Student: The binder covers a patch of peptide deformylase from Acidobacteriota made of strands, loops and a little helix, where nonpolar side chains lie among charged ones.

The target sequence is: MAVRTVITWGDPRLKVNSADVGEWTPELEQLVEDLFETALAEEGLGIAAPQVGINLNLAVVDLSCGEDPARKTVLINPEIVLTEGSQTGPEGCLSVPGIHEVLERPRKVRVKNRRRDGSWEELEGEDLLARAYCHEIDHLRGRLFVEYFGPVKRQLIQRKYQKNRR

The starting design, an 88-residue minibinder, is: NRYDRIQLEMMRRAREFADRKGLSPGEAELFNEYASRLFDEFMLEIHDLGDRLTPEKLRGIMARFDAGLERAYPDMKAEFPERQRAAQ

The predicted pose of the binder on its target:
Amino acid sequence: MAVRTVITWGDPRLKVNSADVGEWTPELEQLVEDLFETALAEEGLGIAAPQVGINLNLAVVDLSCGEDPARKTVLINPEIVLTEGSQTGPEGCLSVPGIHEVLERPRKVRVKNRRRDGSWEELEGEDLLARAYCHEIDHLRGRLFVEYFGPVKRQLIQRKYQKNRR
Amino acid sequence: NRYDRIQLEMMRRAREFADRKGLSPGEAELFNEYASRLFDEFMLEIHDLGDRLTPEKLRGIMARFDAGLERAYPDMKAEFPERQRAAQ
């Protein structure tokens, strides 16, 4: 169980459409544990495997920040199958440190998700949880939240990001 | 991150408020619609402040959020019978 290094904007591994998880292995279980520990150490609500350099369709979300095991969610080969409504609010990313920008997301989502045993479940997320699911699933598709902005705003964001890295 | 912690604290306050009022599941669902709108509005105000957000300003915003929940409760109770009737 270890905190993993989070890769940041500019690393090509963040732009890869990740591969599906196949057979569940002890190594994947260790990765899940490491992802939760990494998110907690970085004070994040979740993290996707691509953010630690592993291009698998695997992510974790925990809005309790480790305080409630029942709120820990493991996303395995997830797919958003329904969206409802909208919300507008700030979003940040462990892979784009120091940047927070306002982004529109669905208010509620339904996620088709694989269990460890290979069976399927449906998860529902609303409000902040919906935002978190969308954010993490974007990572599995090689998308960063900054890509939702037009070229002028993206350039301003990129300039701020480069300044923060010095 | 700072925004994540603020968001979680607002959600915690709304949950605790609803628990104190002893809302039924249907009432809690409707109350969450009210609370979600307050949450969105205040998080945008916090984002607009950016680096100008001080602990004093955040305390004021949180107090206004709490007051918003107090006002949302009677509004939710007034709407709930209509919502129940429409759901049948």

How do they meet?

Tutor: All structures and outcomes here come from a computational model, and none is measured in an experiment. The binder's first helix lies against the target's L45, L63 and L128. Its second helix covers target P90 and V102 and makes polar contacts with R107 and D127. This design is the current lead.

Student: What does M11E do, in the first helix?

Tutor: It is predicted to impair binding. Binder M11 rests against target L128, and with glutamate the model cannot place the binder reliably. A charge may be a poor substitute for methionine beside a leucine.

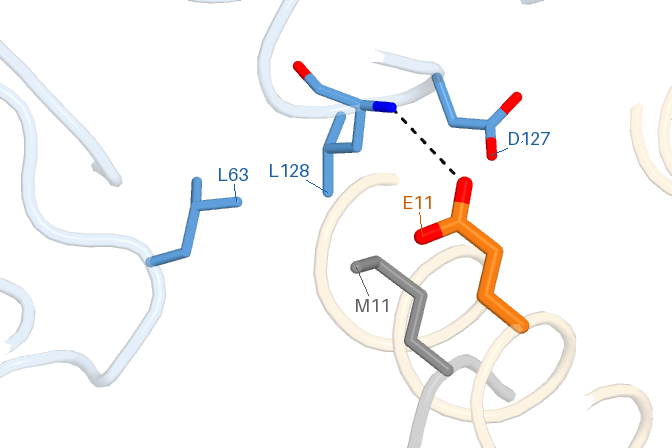
Close-up of M11E, with the old side chain gray, the new one orange, and target L63, D127 and L128 blue. Dashes in these pictures mark polar contacts in a single prediction; the description keeps to bonds found in a majority of the models.

Student: And D40S, in the second helix?

Tutor: The predicted effect is strongly negative. Binder D40 forms a salt bridge with target R107, and this candidate has no dependable binding mode. Serine is shorter and uncharged, so loss of that pairing is the likely cause.

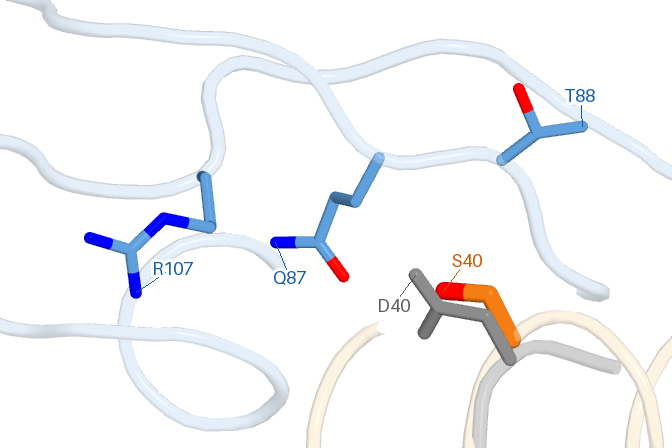
D40S beside target Q87, T88 and R107.

Student: How does R15D fare, in the first helix?

Tutor: It is far less likely to bind, by the model. Binder R15 sits near target R71, so an acid might be expected to turn repulsion into attraction. Instead the binder's placement becomes uncertain, which the contacts do not explain.

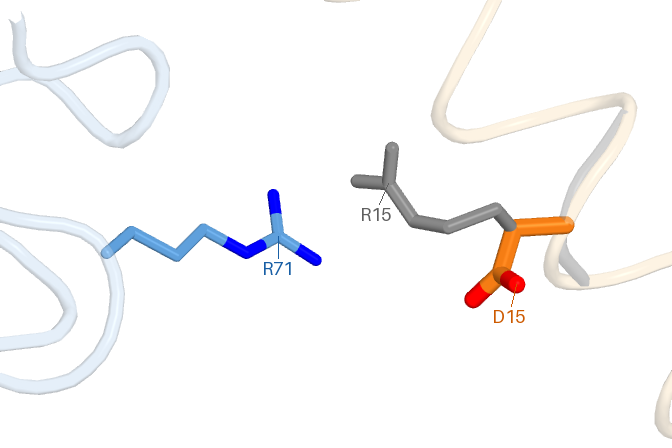
R15D laid onto the earlier design's pose, with target R71.

Student: What about Q7D, on the same helix?

Tutor: It is predicted to be highly deleterious. Binder Q7 lies against target L128, and no convincing complex emerges with aspartate. The shorter side chain probably offers the leucine less surface while bringing a charge close to it.

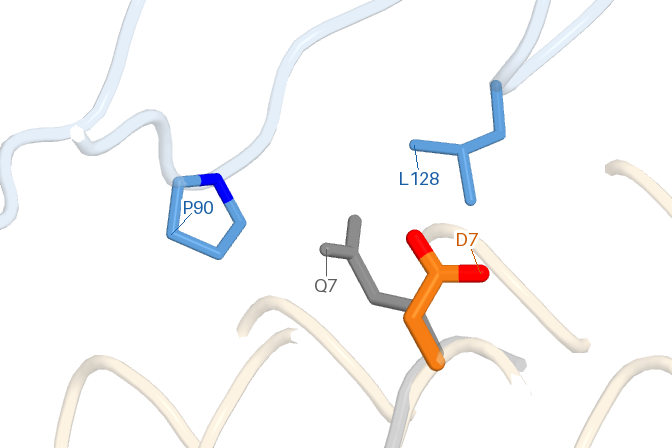
Q7D overlaid on the earlier pose, near target P90 and L128.

Student: What happens with L44E, in the second helix?

Tutor: That candidate is predicted to bind much more weakly. Binder L44 touches target T88 and V102, whereas the glutamate version finds no settled position. Leucine can cover these strand residues without the cost of stripping water from a charge, which may account for the difference.

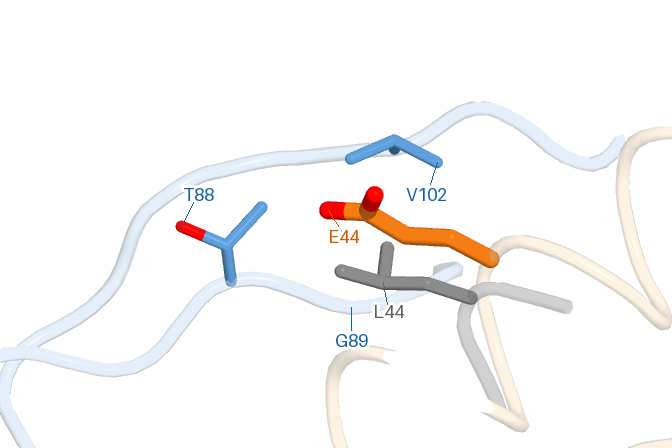
L44E with target T88, G89 and V102.

Student: And H47W, a turn further along?

Tutor: It is predicted to impair binding severely. Binder H47 fits against target P90 and V102 and hydrogen bonds to the backbone of H100. With tryptophan the arrangement is unreliable, perhaps because the fused rings cannot fit while keeping that bond.

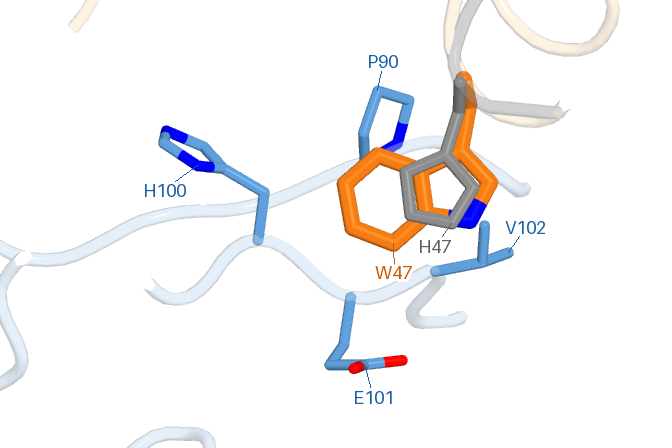
H47W placed on the earlier pose, among target P90, H100, E101 and V102.

Student: What does R15Q give?

Tutor: A large negative predicted effect. Glutamine removes the like charge near target R71 and stays polar, yet the model no longer settles on a complex. Simple charge reasoning does not account for this.

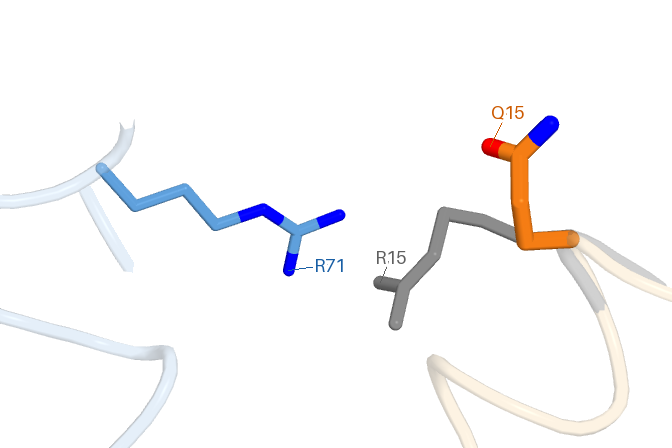
R15Q superimposed on the earlier pose, beside target R71.

Student: How about Q7F?

Tutor: By the model, it is much less likely to bind. Phenylalanine might seem a natural partner for target L128, but no trustworthy contact replaces the glutamine's. Since aspartate also fares badly, the site may need glutamine's slim, flexible, neutral shape.

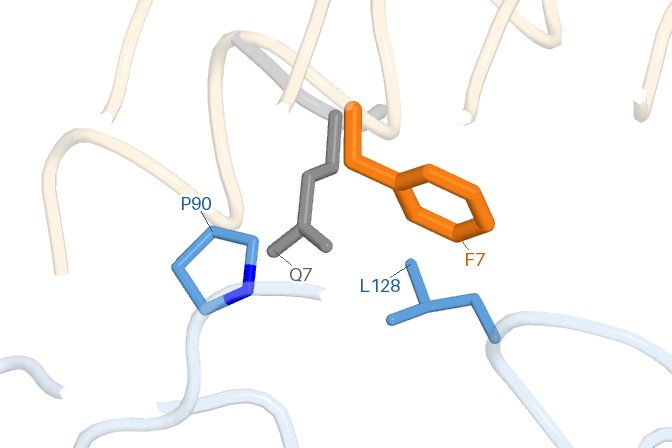
Q7F laid onto the earlier pose, with target P90 and L128.

Student: What about R5Y, early in the first helix?

Tutor: Binding is predicted to be far weaker. Binder R5 makes a salt bridge with target E43, which tyrosine cannot form, and the candidate's position is left in doubt. Either the lost charge or the added ring could be responsible.

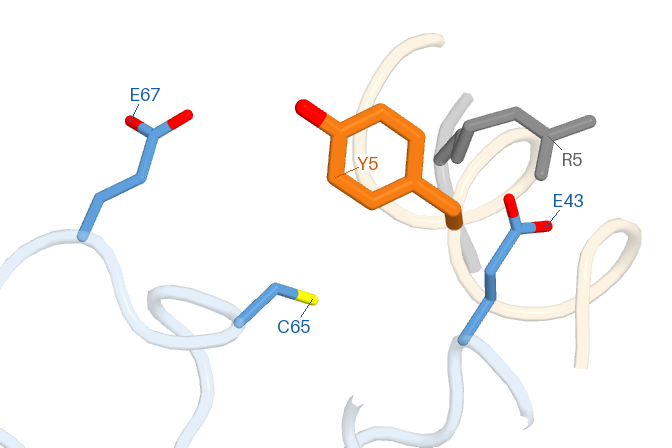
R5Y near target E43, C65 and E67.

Student: And R5S?

Tutor: It too is predicted to be strongly deleterious. Serine also gives up the bridge to target E43 and yields no reliable complex. Bulk alone is therefore an unlikely explanation, and the starting design seems to depend on this arginine.

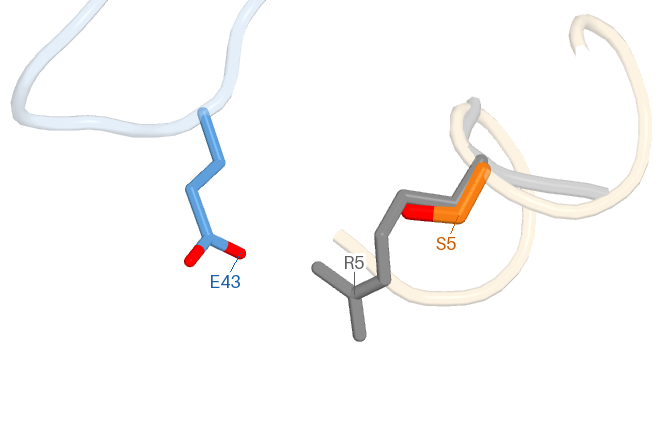
R5S overlaid on the earlier pose, next to target E43.

Student: How does D40W do?

Tutor: It is predicted to impair binding greatly. Tryptophan removes the charge that pairs with target R107, and the binder has no clear placement. A small and a large replacement both do poorly, which points to the carboxylate itself.

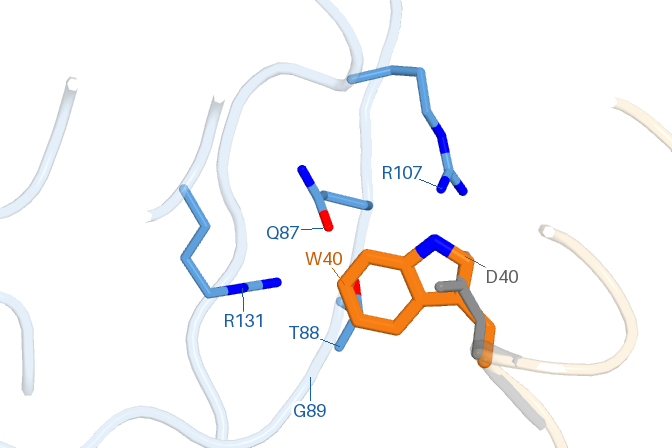
D40W placed on the earlier pose, with target Q87, T88, G89, R107 and R131.

Student: What is the effect of R15M?

Tutor: This candidate is predicted to bind far more weakly. Methionine keeps a long side chain without a charge near target R71, but the complex is again uncertain. Arginine is preferred to acidic, polar and nonpolar replacements for reasons its contacts do not reveal. The starting design remains the current lead.

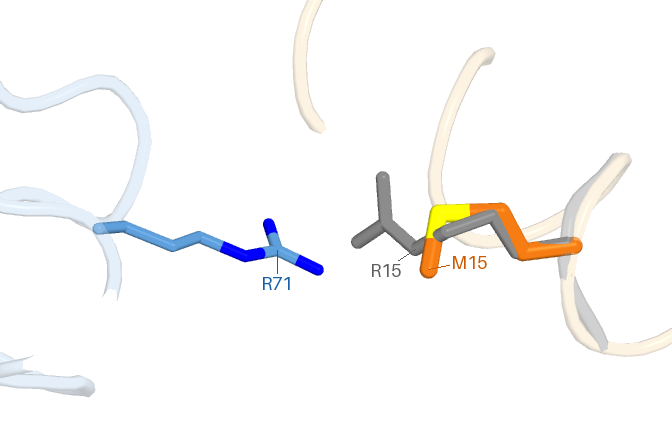
R15M superimposed on the earlier pose, near target R71.

Student: What about F39Y, in the second helix?

Tutor: It is predicted to improve binding greatly, and becomes the current lead. Binder F39 has no consistent contact with the target, while Y39 rests against target D127. Elsewhere, binder Y3 gains contact with target P90, and binder D4 with target L128. The added hydroxyl extends the side chain and gives it a polar tip, which may suit the aspartate and help seat the whole binder.

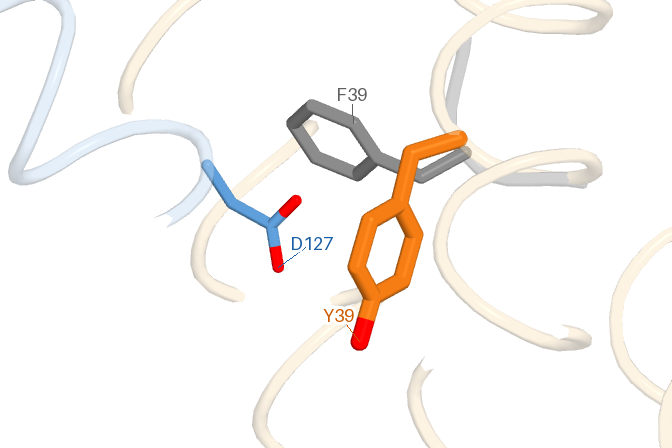
F39Y beside target D127.

Student: With F39Y carried forward, what does R5A do?

Tutor: It is predicted to be neutral, and is not kept. In the current lead, binder R5 only grazes target E43, and alanine makes no lasting contact. The salt bridge that seems important in the starting design appears dispensable with Y39 present, although alanine is also a different replacement from the earlier ones.

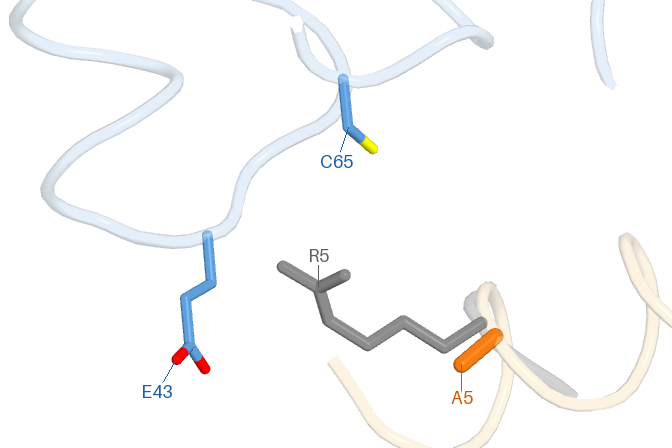
R5A with target E43 and C65.

Student: And M11E on the F39Y background?

Tutor: Predicted binding is about unchanged, so the current lead keeps M11. Glutamate trades methionine's packing against target L128 for a hydrogen bond to that residue's backbone, but it also sits near the like charge of target D127. The gain and the costs may roughly cancel.

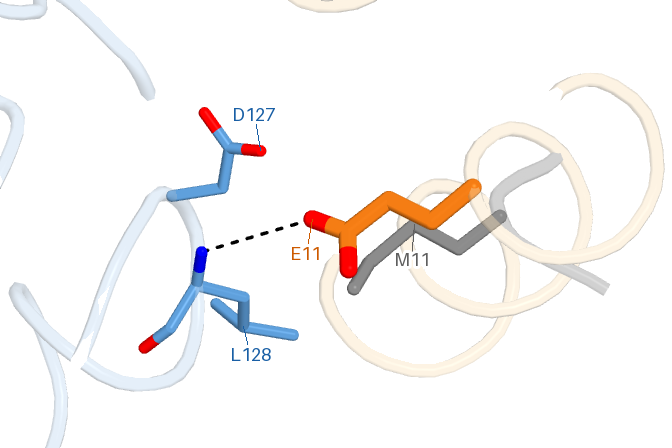
M11E next to target D127 and L128.

Student: How does H47Y fare?

Tutor: The predicted effect is positive, making F39Y/H47Y the current lead. Binder Y47 keeps histidine's contacts with target P90 and V102 and the hydrogen bond to the H100 backbone, and it adds packing against H100 and E101. A single ring tipped with a hydroxyl seems to cover more of this surface while still bonding, in a way that tryptophan's shape may not allow.

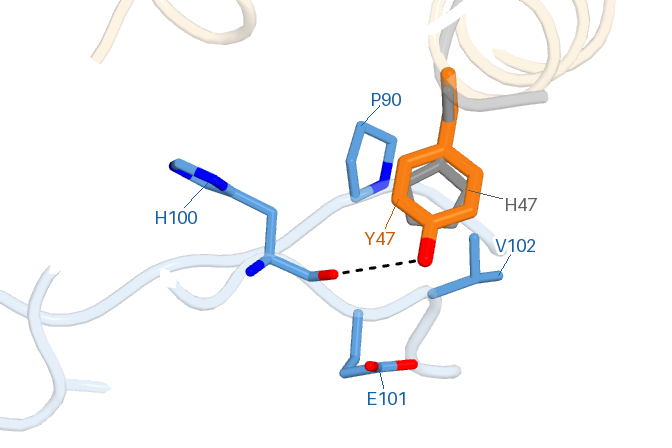
H47Y among target P90, H100, E101 and V102.

Student: What does D40S do with both tyrosines present?

Tutor: The candidate is much less likely to bind, by the model. The salt bridge from binder D40 to target R107 is lost, and so is any dependable placement. The added contacts apparently cannot make up for it.

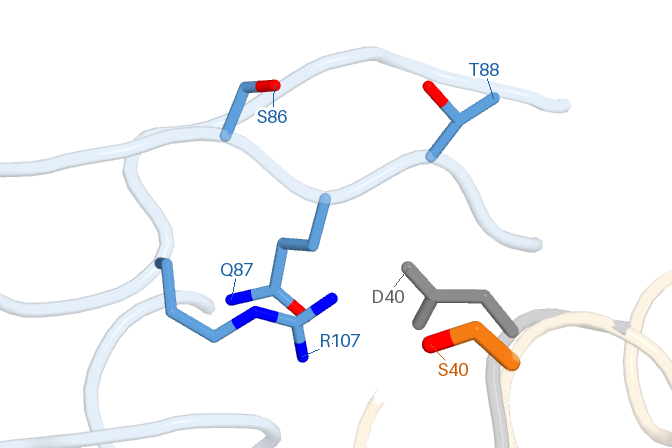
D40S laid onto the earlier pose, with target S86, Q87, T88 and R107.

Student: And M11E on F39Y/H47Y?

Tutor: Here it is predicted to be highly deleterious. Methionine's contact with target L128 goes, and the model finds no convincing complex. The contacts do not explain why glutamate is tolerated with F39Y alone, but the contrast warns against assuming that a neutral mutation stays neutral on another background.

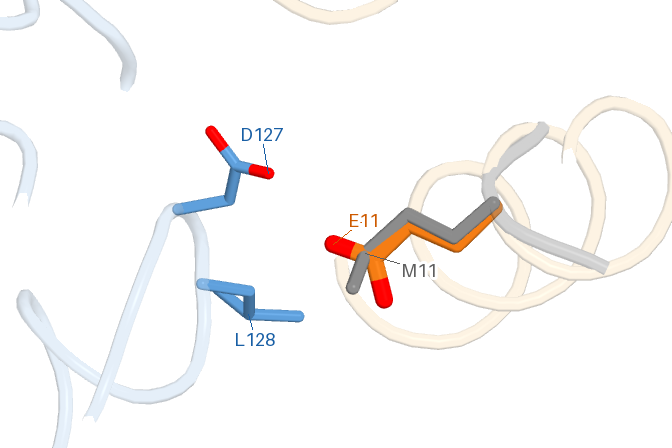
M11E overlaid on the earlier pose, near target D127 and L128.

Student: Which design comes out best overall?

Tutor: F39Y/H47Y, which is predicted to bind much more tightly than the start and has a confidently modelled interface.

Its sequence is: NRYDRIQLEMMRRAREFADRKGLSPGEAELFNEYASRLYDEFMLEIYDLGDRLTPEKLRGIMARFDAGLERAYPDMKAEFPERQRAAQ

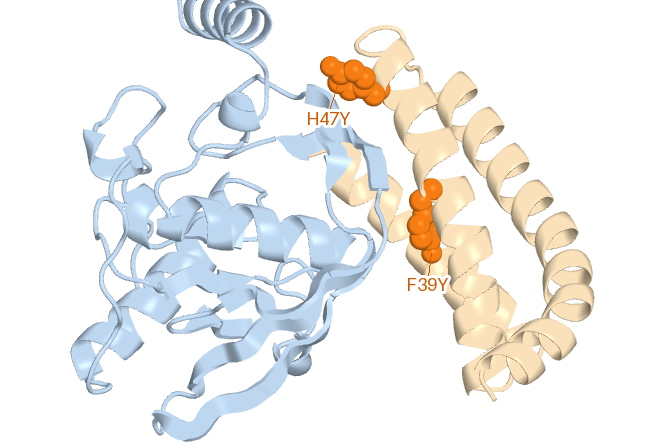
The whole final complex, with the target pale blue, the binder pale orange, and the side chains changed by F39Y/H47Y as orange spheres.

Student: So what does this target want from a binder?

Tutor: On the binder's second helix, the predictions favor aspartate at 40 to pair with target R107, tyrosine at 39 against target D127, and tyrosine at 47 to cover target P90 and H100 through V102 while bonding to the backbone. Nonpolar L44 suits target V102. Binder M43 also touches target P90, and binder N32 and S36 hydrogen bond to target D127, though no mutation tests those three.

On the first helix, they favor uncharged, flexible Q7 and M11 against target L128. Arginine is preferred at 15 in the starting design, for unclear reasons, while R5 seems to matter less once Y39 is present.

They argue against removing the charge at 40, putting acids at 7, 11 or 44, and using phenylalanine at 7 or tryptophan at 47. The predicted gains come from modest changes to existing rings that add contact and leave the main pairings in place.